Mutating a nanobody against a protein adenylyltransferase

The starting design was a 114-residue nanobody, modelled against a protein adenylyltransferase with its CDR2 loop making most of the contacts.

Target sequence, possibly one domain of the protein: MVKKELISRIVPYLERRGVKKISVFGAYARGEENPDSDMDILVEFSGRKSLLDLVKIERELSEFLGINVELLTEKAISPYLIDRIKKEAQLISV

Starting nanobody: QVQLQESGGGLVQAGGSLRLSCAASGSISSSDEVGWYRQAPGKQREFVAISLKDITNYAGSVKGRFTISRDNAKNTVYLQMNSLEPEDTAVYYCNVYDRANDYWGQGTQVTVSA

Here is the predicted structure of the unmutated complex.
């Protein structure tokens, strides 16, 4: 559901910053976004990243896209939610 | 620090309904996980409901009867409880997780009489 044009901008940006797996969930994955919608991105880093690193990447990607981006890692998500998120998520990385 | 205060508990007959509220002293963001847990006397605290963005999940024993919701503008989390059964009797706790810290309320008693 995420448009190919957005994918081609997101994936190289995040991969250069140590992300090995990228999935979009929420409104953008369902095609229900409006101009004020957040883009919710589930990321898996290839190495350790601090919360401060995550927040910095999140802010920089938001500025790059002109869309409010929220980055989450699987580790930061409750075990009671992660399977529901993965069920609707669109994997956009290779 | 965020402080959470539950309200709306009480005594209700089986088959009845209650709406629990959880007021937060600070902002609740859409990226915060919000949830409800419960603890019956002599039992461990158990999961009831959780929400992140518009994604929800429920314990099997309450699915179809309970609904979690939130109003971020009011910094409030809700639990609508329908078709209550005596086995739902417990102290209900609100929980908010903001990617760094876990916050818990003091709980509100729900008692369901036969």

All structures and outcomes here are a model's predictions, plausible but not checked by experiment. Residues are numbered sequentially along each chain, not by an antibody scheme.

The binder's Phe47, Ile50 and Leu52 gathered around target Tyr80 and Leu81, while its Ile55 lay against target Phe25, Ile85 and Glu88. Binder Glu33 hydrogen-bonded to the backbone of target Ser78, and binder Asn57 to the target's Tyr80 backbone and Arg84. Salt bridges joined binder Lys53 to target Asp38, Asp40 and Glu70, binder Asp54 to target Arg30, and binder Arg99 to target Glu58. Each mutant was made from the best design so far, the parent, and compared with it.

1. For the Leu52→Tyr/Tyr97→Ser mutant, predicted affinity rose relative to the starting design. In CDR2, Leu52 had packed only against target Leu81, whereas the larger tyrosine also reached Phe25, Leu72 and Ile85. In CDR3, Tyr97 had grazed target Ala76, and serine made no lasting contact. Binder Arg99 gained packing on target Leu51, while binder Ile55 lost target Phe25 and Glu88. Either mutation could have supplied the benefit, and both were carried forward.

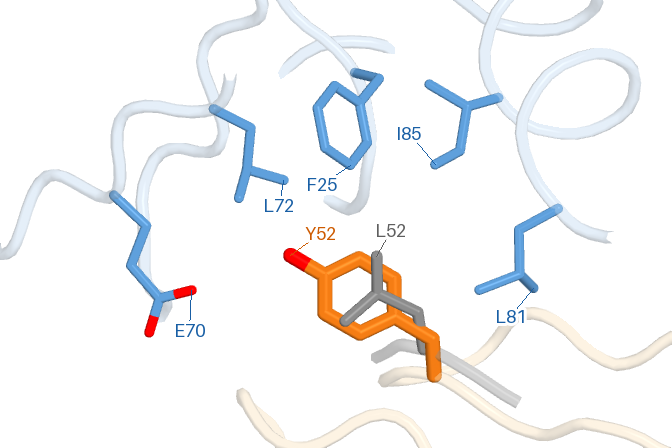
Leu52→Tyr beside target Phe25, Leu72, Leu81 and Ile85, with the old side chain gray, the new one orange and target residues blue. Only one of the repeated predictions is pictured each time, with dashes for its possible hydrogen bonds; the text goes by what most predictions agree on, which may be fewer bonds.

2. In this model, Glu33→Trp/Asp54→Asn appeared to leave the nanobody far worse at binding. The mutant could not be placed reliably, so its contacts are unknown. A bulky indole may have fitted poorly where Glu33 bonded to the target's Ser78 backbone, and neutral asparagine could not keep Asp54's salt bridge to target Arg30. The parent stayed.

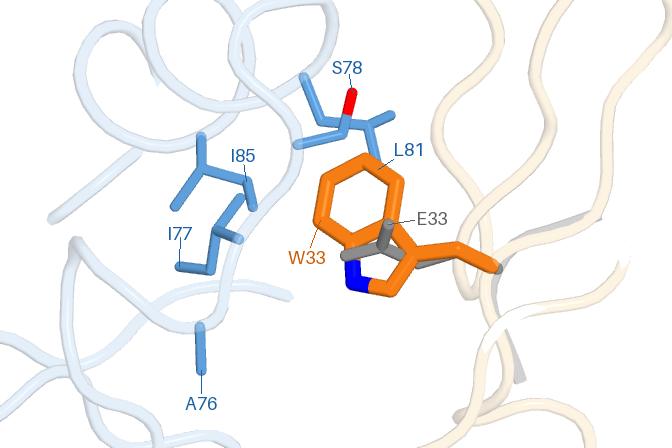
Glu33→Trp laid onto the parent's pose, near target Ala76, Ile77, Ser78 and Leu81.

3. The predicted effect of Glu33→Gln/Tyr52→Leu on binding was an improvement. In CDR1, Gln33 kept the bond to the target's Ser78 backbone, added one to its Ala76 backbone, and packed against its Ile77 as well as Leu81. An amide can both donate and accept hydrogen bonds, which may suit exposed backbone better than a carboxylate does. Restoring Leu52 gave up the ring's wider packing, but binder Ile55 regained target Phe25 and Glu88. This mutant became the parent.

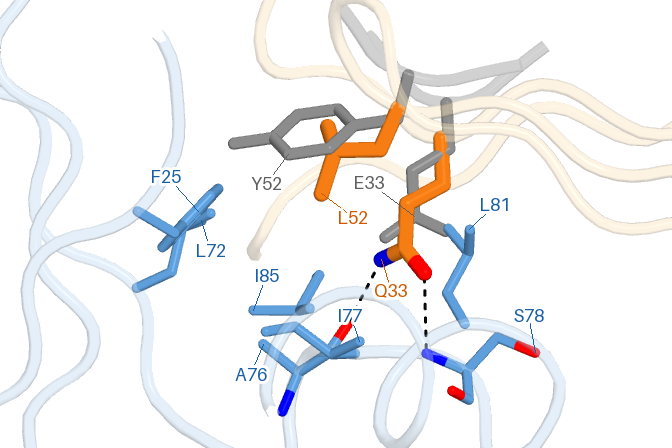
Glu33→Gln/Tyr52→Leu with target Phe25, Ala76, Ile77, Ser78 and Leu81.

4. With Gln33→Pro/Lys53→Leu, the nanobody was predicted to bind much more loosely. No trustworthy pose emerged. Proline has no side-chain amide to offer the target's Ala76 and Ser78 backbone, and leucine has no charge for its Asp38, Asp40 and Glu70, so either loss could have mattered. Neither mutation was kept.

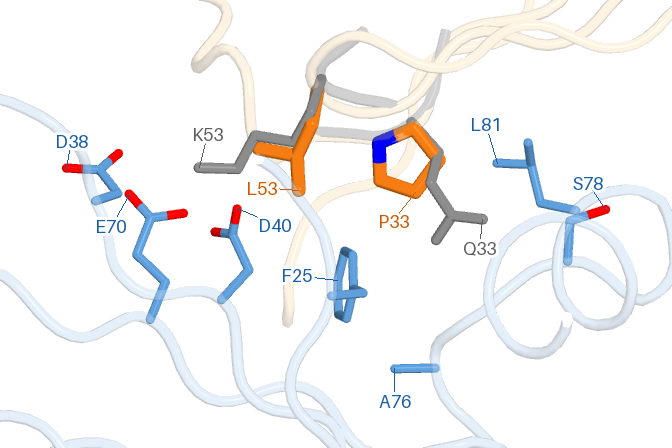
Gln33→Pro/Lys53→Leu laid onto the parent's pose, with target Asp38, Asp40, Glu70, Ala76 and Ser78.

5. Per the model, binding after Asn57→Asp/Ala100→Met moved sharply downward. Asp57 formed a salt bridge with target Arg84, and Met100 in CDR3 packed against target Leu51, which alanine had only brushed. Both look like gains, but the hydrogen bond from position 57 to the target's Tyr80 backbone disappeared. Aspartate lacks asparagine's donor group, which may have been worth more than the new contacts.

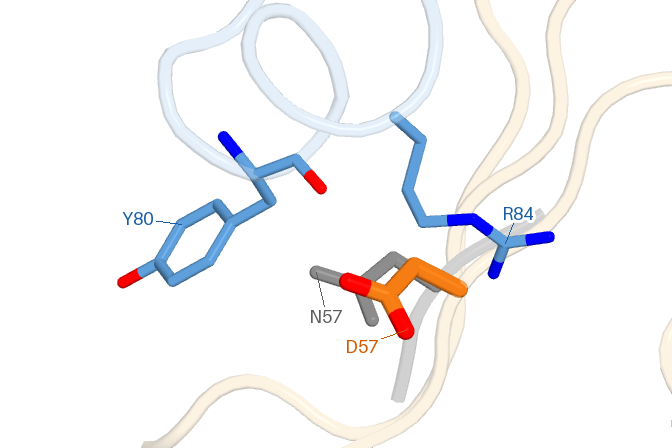
Asn57→Asp beside target Tyr80 and Arg84.

6. Computed affinity following Asp54→Trp/Asn57→Ser turned out lower. Trp54 traded a salt bridge with target Arg30 for packing against target Gly26, Ala27 and Arg30. The shorter Ser57 still bonded to the target's Tyr80 backbone but no longer held its Arg84, and binder Ile55 lost target Phe25. The added packing apparently did not cover these losses.

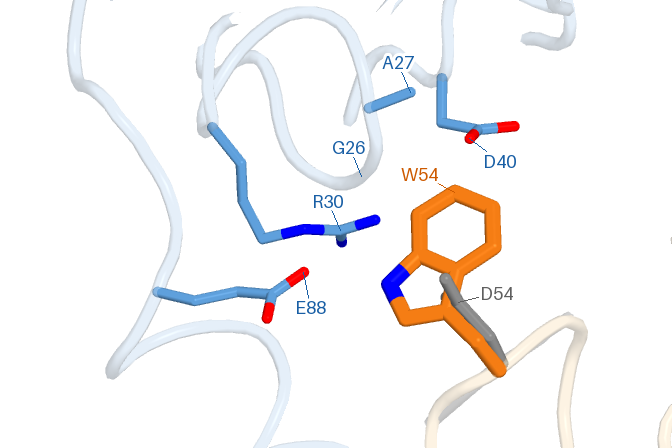
Asp54→Trp near target Gly26, Ala27 and Arg30.

7. For the Thr56→Tyr/Arg99→Gln mutant, predicted affinity stayed about level. Position 56 only skimmed target Leu81 and Arg84 with either side chain. Gln99 gave up the salt bridge to target Glu58 and the bond to the Leu71 backbone, but hydrogen-bonded to target Thr73 and packed against target Leu54 and Leu72. One set of contacts may have replaced the other. With no clear gain, the parent was retained.

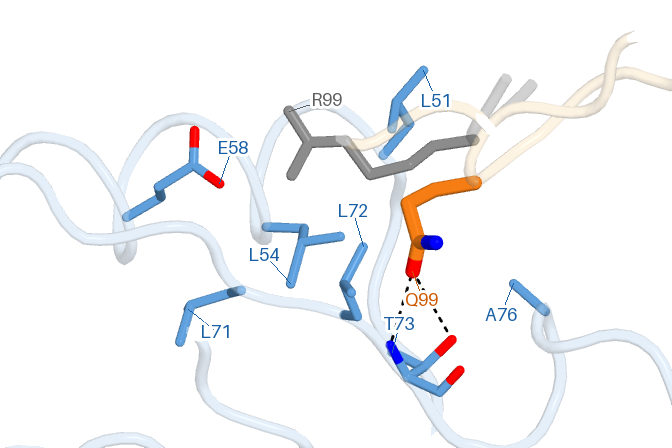
Arg99→Gln among target Leu54, Glu58, Leu71, Leu72 and Thr73.

8. In this model, Ser30→Thr/Ile50→Leu appeared to make the nanobody worse at binding. Position 30 remained at the fringe of target Asp38 and Glu70. Leu50 met target Tyr80 and Leu81 as isoleucine had, but binder Leu52 lost its packing on Leu81. Moving the branch point of side chain 50 may have unsettled this hydrophobic cluster.

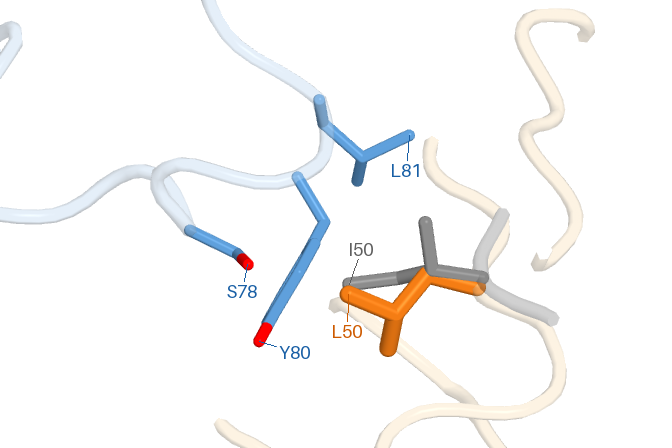
Ile50→Leu beside target Ser78, Tyr80 and Leu81.

9. Judged against the parent, the modelled effect of Gln33→Met/Asn57→Asp was a large reduction in binding. Met33 lay against target Ile77, Ser78 and Leu81 without glutamine's hydrogen bonds, and Asp57 hardly reached target Tyr80 or Arg84. Removing both amides that held the target's backbone probably explains the drop.

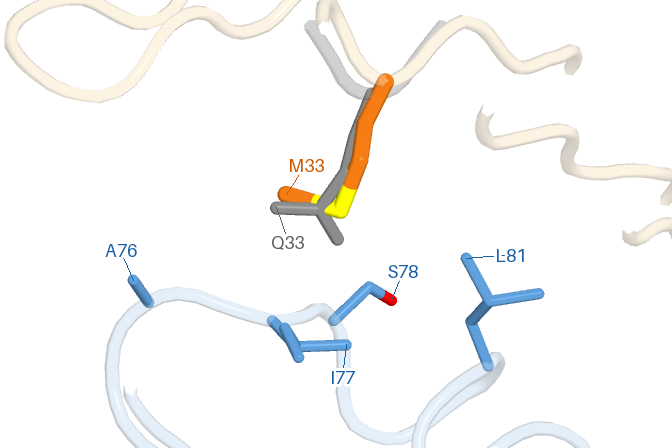
Gln33→Met with target Ala76, Ile77, Ser78 and Leu81.

10. With Gln33→Ile/Asn57→Lys, the nanobody was expected to bind far more loosely. The model did not settle on a pose, leaving only chemistry to go on. Isoleucine's side chain cannot hydrogen-bond, and lysine would bring a positive charge close to target Arg84.

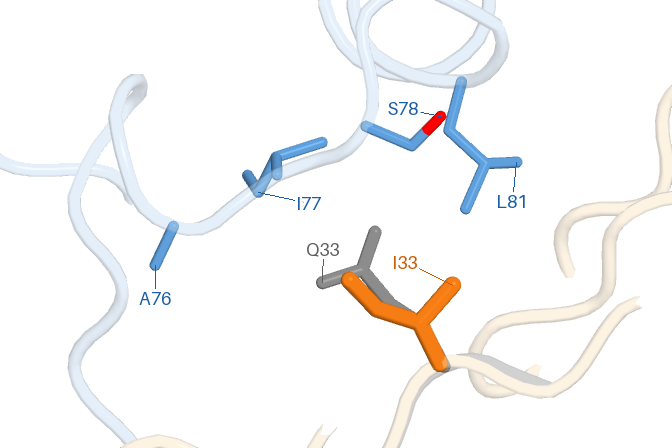
Gln33→Ile laid onto the parent's pose, beside target Ala76, Ile77, Ser78 and Leu81.

11. After Thr56→Ser/Asn57→Asp, modelled binding moved downward. Ser56 was as peripheral as threonine had been. Asp57 lost the hydrogen bonds to target Tyr80 and Arg84, and binder Gln33 slipped off target Leu81. Position 57 seemed the likelier cause, even though its new charge complemented the nearby arginine.

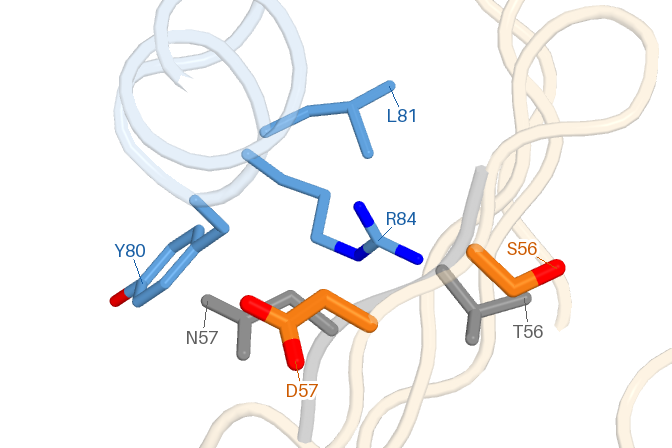
Thr56→Ser/Asn57→Asp near target Tyr80, Leu81 and Arg84.

12. Predicted affinity following Ser31→Gly/Thr56→Ser turned out essentially unchanged, and the parent stayed. Before and after, position 31 only brushed target Glu70, and position 56 target Leu81 and Arg84. That Ser56 was tolerated here strengthened the case against Asp57 in the previous mutant.

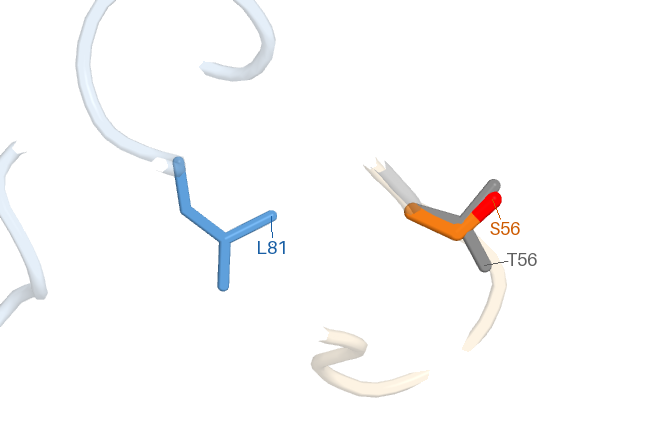
Thr56→Ser beside target Leu81.

13. For the Ser51→Arg/Ile55→Leu mutant, computed affinity held roughly level. Position 51 made only glancing contact with target Leu81, even as arginine. Leu55 lost target Phe25 but kept Ile85 and Glu88, suggesting that a similarly sized aliphatic side chain could serve there. Neither mutation was carried forward.

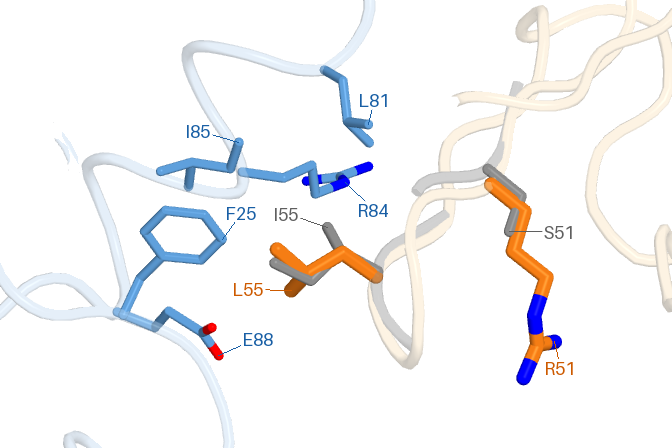
Ser51→Arg/Ile55→Leu with target Phe25, Leu81, Ile85 and Glu88.

14. In this model, Lys53→Asn/Asn57→Leu left the nanobody much worse at binding. Where Lys53 had bridged target Asp38, Asp40 and Glu70, asparagine only hydrogen-bonded to Asp40. Leu57 made none of the former bonds to target Tyr80 and Arg84, and binder Ile50 lost its packing on Tyr80. Leaving the acidic cluster without a countercharge was plausibly costly, though its share cannot be separated from that of Leu57.

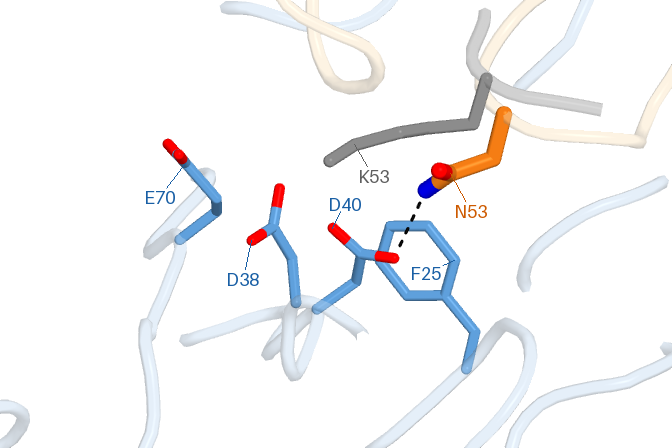
Lys53→Asn near target Asp38, Asp40 and Glu70.

15. The predicted effect of Ile50→Phe/Ile55→Tyr was a steep reduction in binding. Both rings kept the old contacts and added more: Phe50 reached target Ser78, while Tyr55 reached target Gly26 and Arg84 and bonded to the Gly26 backbone. However, binder Gln33 and Leu52 both lost their packing on target Leu81. The larger side chains may have propped their neighbours away from the surface.

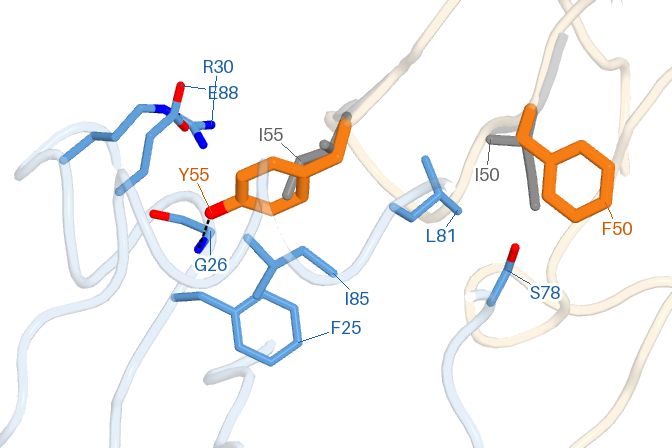
Ile50→Phe/Ile55→Tyr among target Phe25, Gly26, Ser78, Leu81 and Ile85.

16. With Ile55→Val/Asn57→Leu, the nanobody was predicted to hold the target far more loosely. The smaller Val55 touched target Arg84 and Ile85 but lost Phe25 and Glu88. Leu57 rested against target Tyr80 without a hydrogen bond. Binder Gln33 also lost its bond to target Ala76, and binder Ile50 its packing on target Tyr80, so the disturbance seemed to spread across the interface.

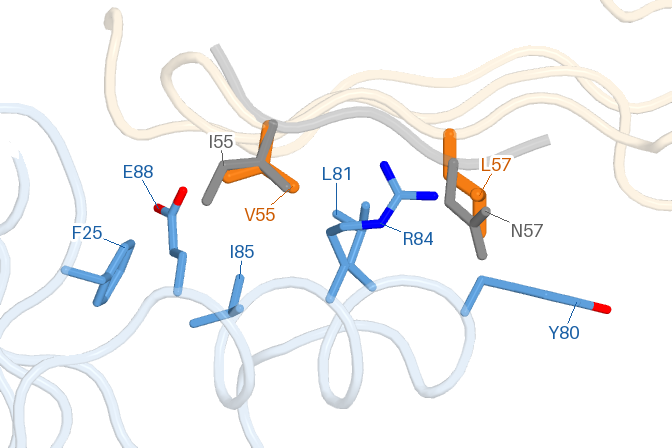
Ile55→Val/Asn57→Leu with target Phe25, Tyr80, Arg84, Ile85 and Glu88.

17. Per the model, binding after Ser30→Thr/Leu52→Tyr moved neither clearly up nor down, and the parent was kept. Thr30 stayed at the edge of the interface. Tyr52 again spread from target Leu81 to Phe25, Leu72 and Ile85, and binder Ile55 again lost target Phe25 and Glu88. The two binder positions may compete for the same surface. The tolerance of Thr30 also pointed to Leu50 as the problem in mutant 8.

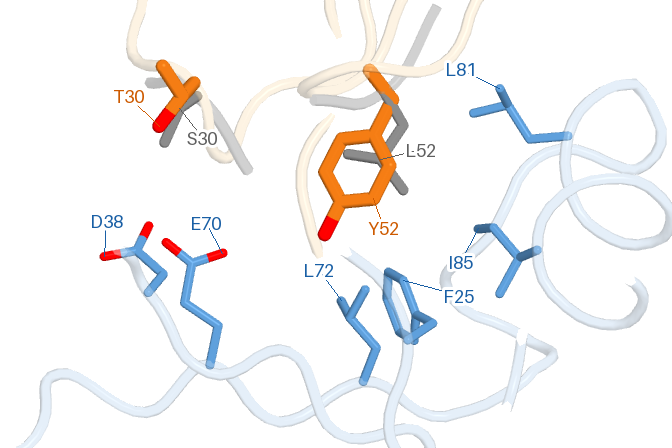
Ser30→Thr/Leu52→Tyr with target Phe25, Asp38, Leu72, Leu81 and Ile85.

18. Computed affinity following Ser51→Arg/Asn57→Ile turned out far lower. Arg51 scarcely met the target and had been tolerated in mutant 13, making Ile57 the main suspect. It exchanged hydrogen bonds to target Tyr80 and Arg84 for packing on target Leu81, a contact that binder Leu52 lost.

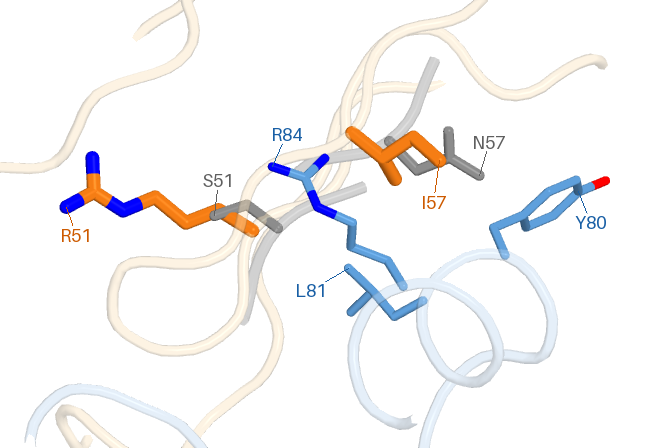
Ser51→Arg/Asn57→Ile beside target Tyr80, Leu81 and Arg84.

The best design overall was mutant 3, which had a confidently modelled interface and was predicted to bind better than the start. Because position 52 had returned to leucine, its net changes were Glu33→Gln/Tyr97→Ser.

Final nanobody: QVQLQESGGGLVQAGGSLRLSCAASGSISSSDQVGWYRQAPGKQREFVAISLKDITNYAGSVKGRFTISRDNAKNTVYLQMNSLEPEDTAVYYCNVSDRANDYWGQGTQVTVSA

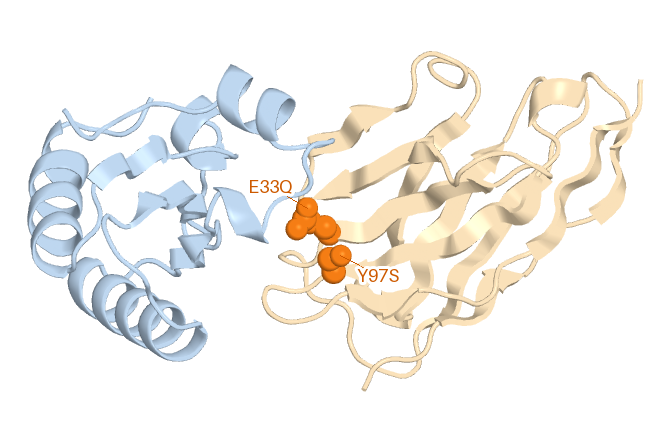
The final complex, with the target pale blue, the binder pale orange and the side chains from Glu33→Gln/Tyr97→Ser as orange spheres.

Mutations always came in pairs, so lessons about single positions are inferences. Most consistently, the predictions favor amides that hydrogen-bond to the target's backbone: binder Gln33 for target Ala76 and Ser78, and binder Asn57 for target Tyr80, with a further bond to Arg84. Every mutant that replaced Asn57, or put a nonpolar residue at 33, fared worse.

Against target Phe25, Tyr80, Leu81 and Ile85, the predictions favor moderately sized hydrophobic side chains alongside binder Phe47: isoleucine at 50, isoleucine or leucine at 55, and leucine at 52, where tyrosine also fitted. They also favor keeping binder Lys53 at the target's acidic cluster and binder Asp54 opposite target Arg30. Binder positions 30, 31, 51, 56 and 99 appeared more forgiving, and 97 did not need its ring. The moves to avoid, in this model, are trading the central hydrogen bonds for packing or charge, and putting aromatic rings at both 50 and 55.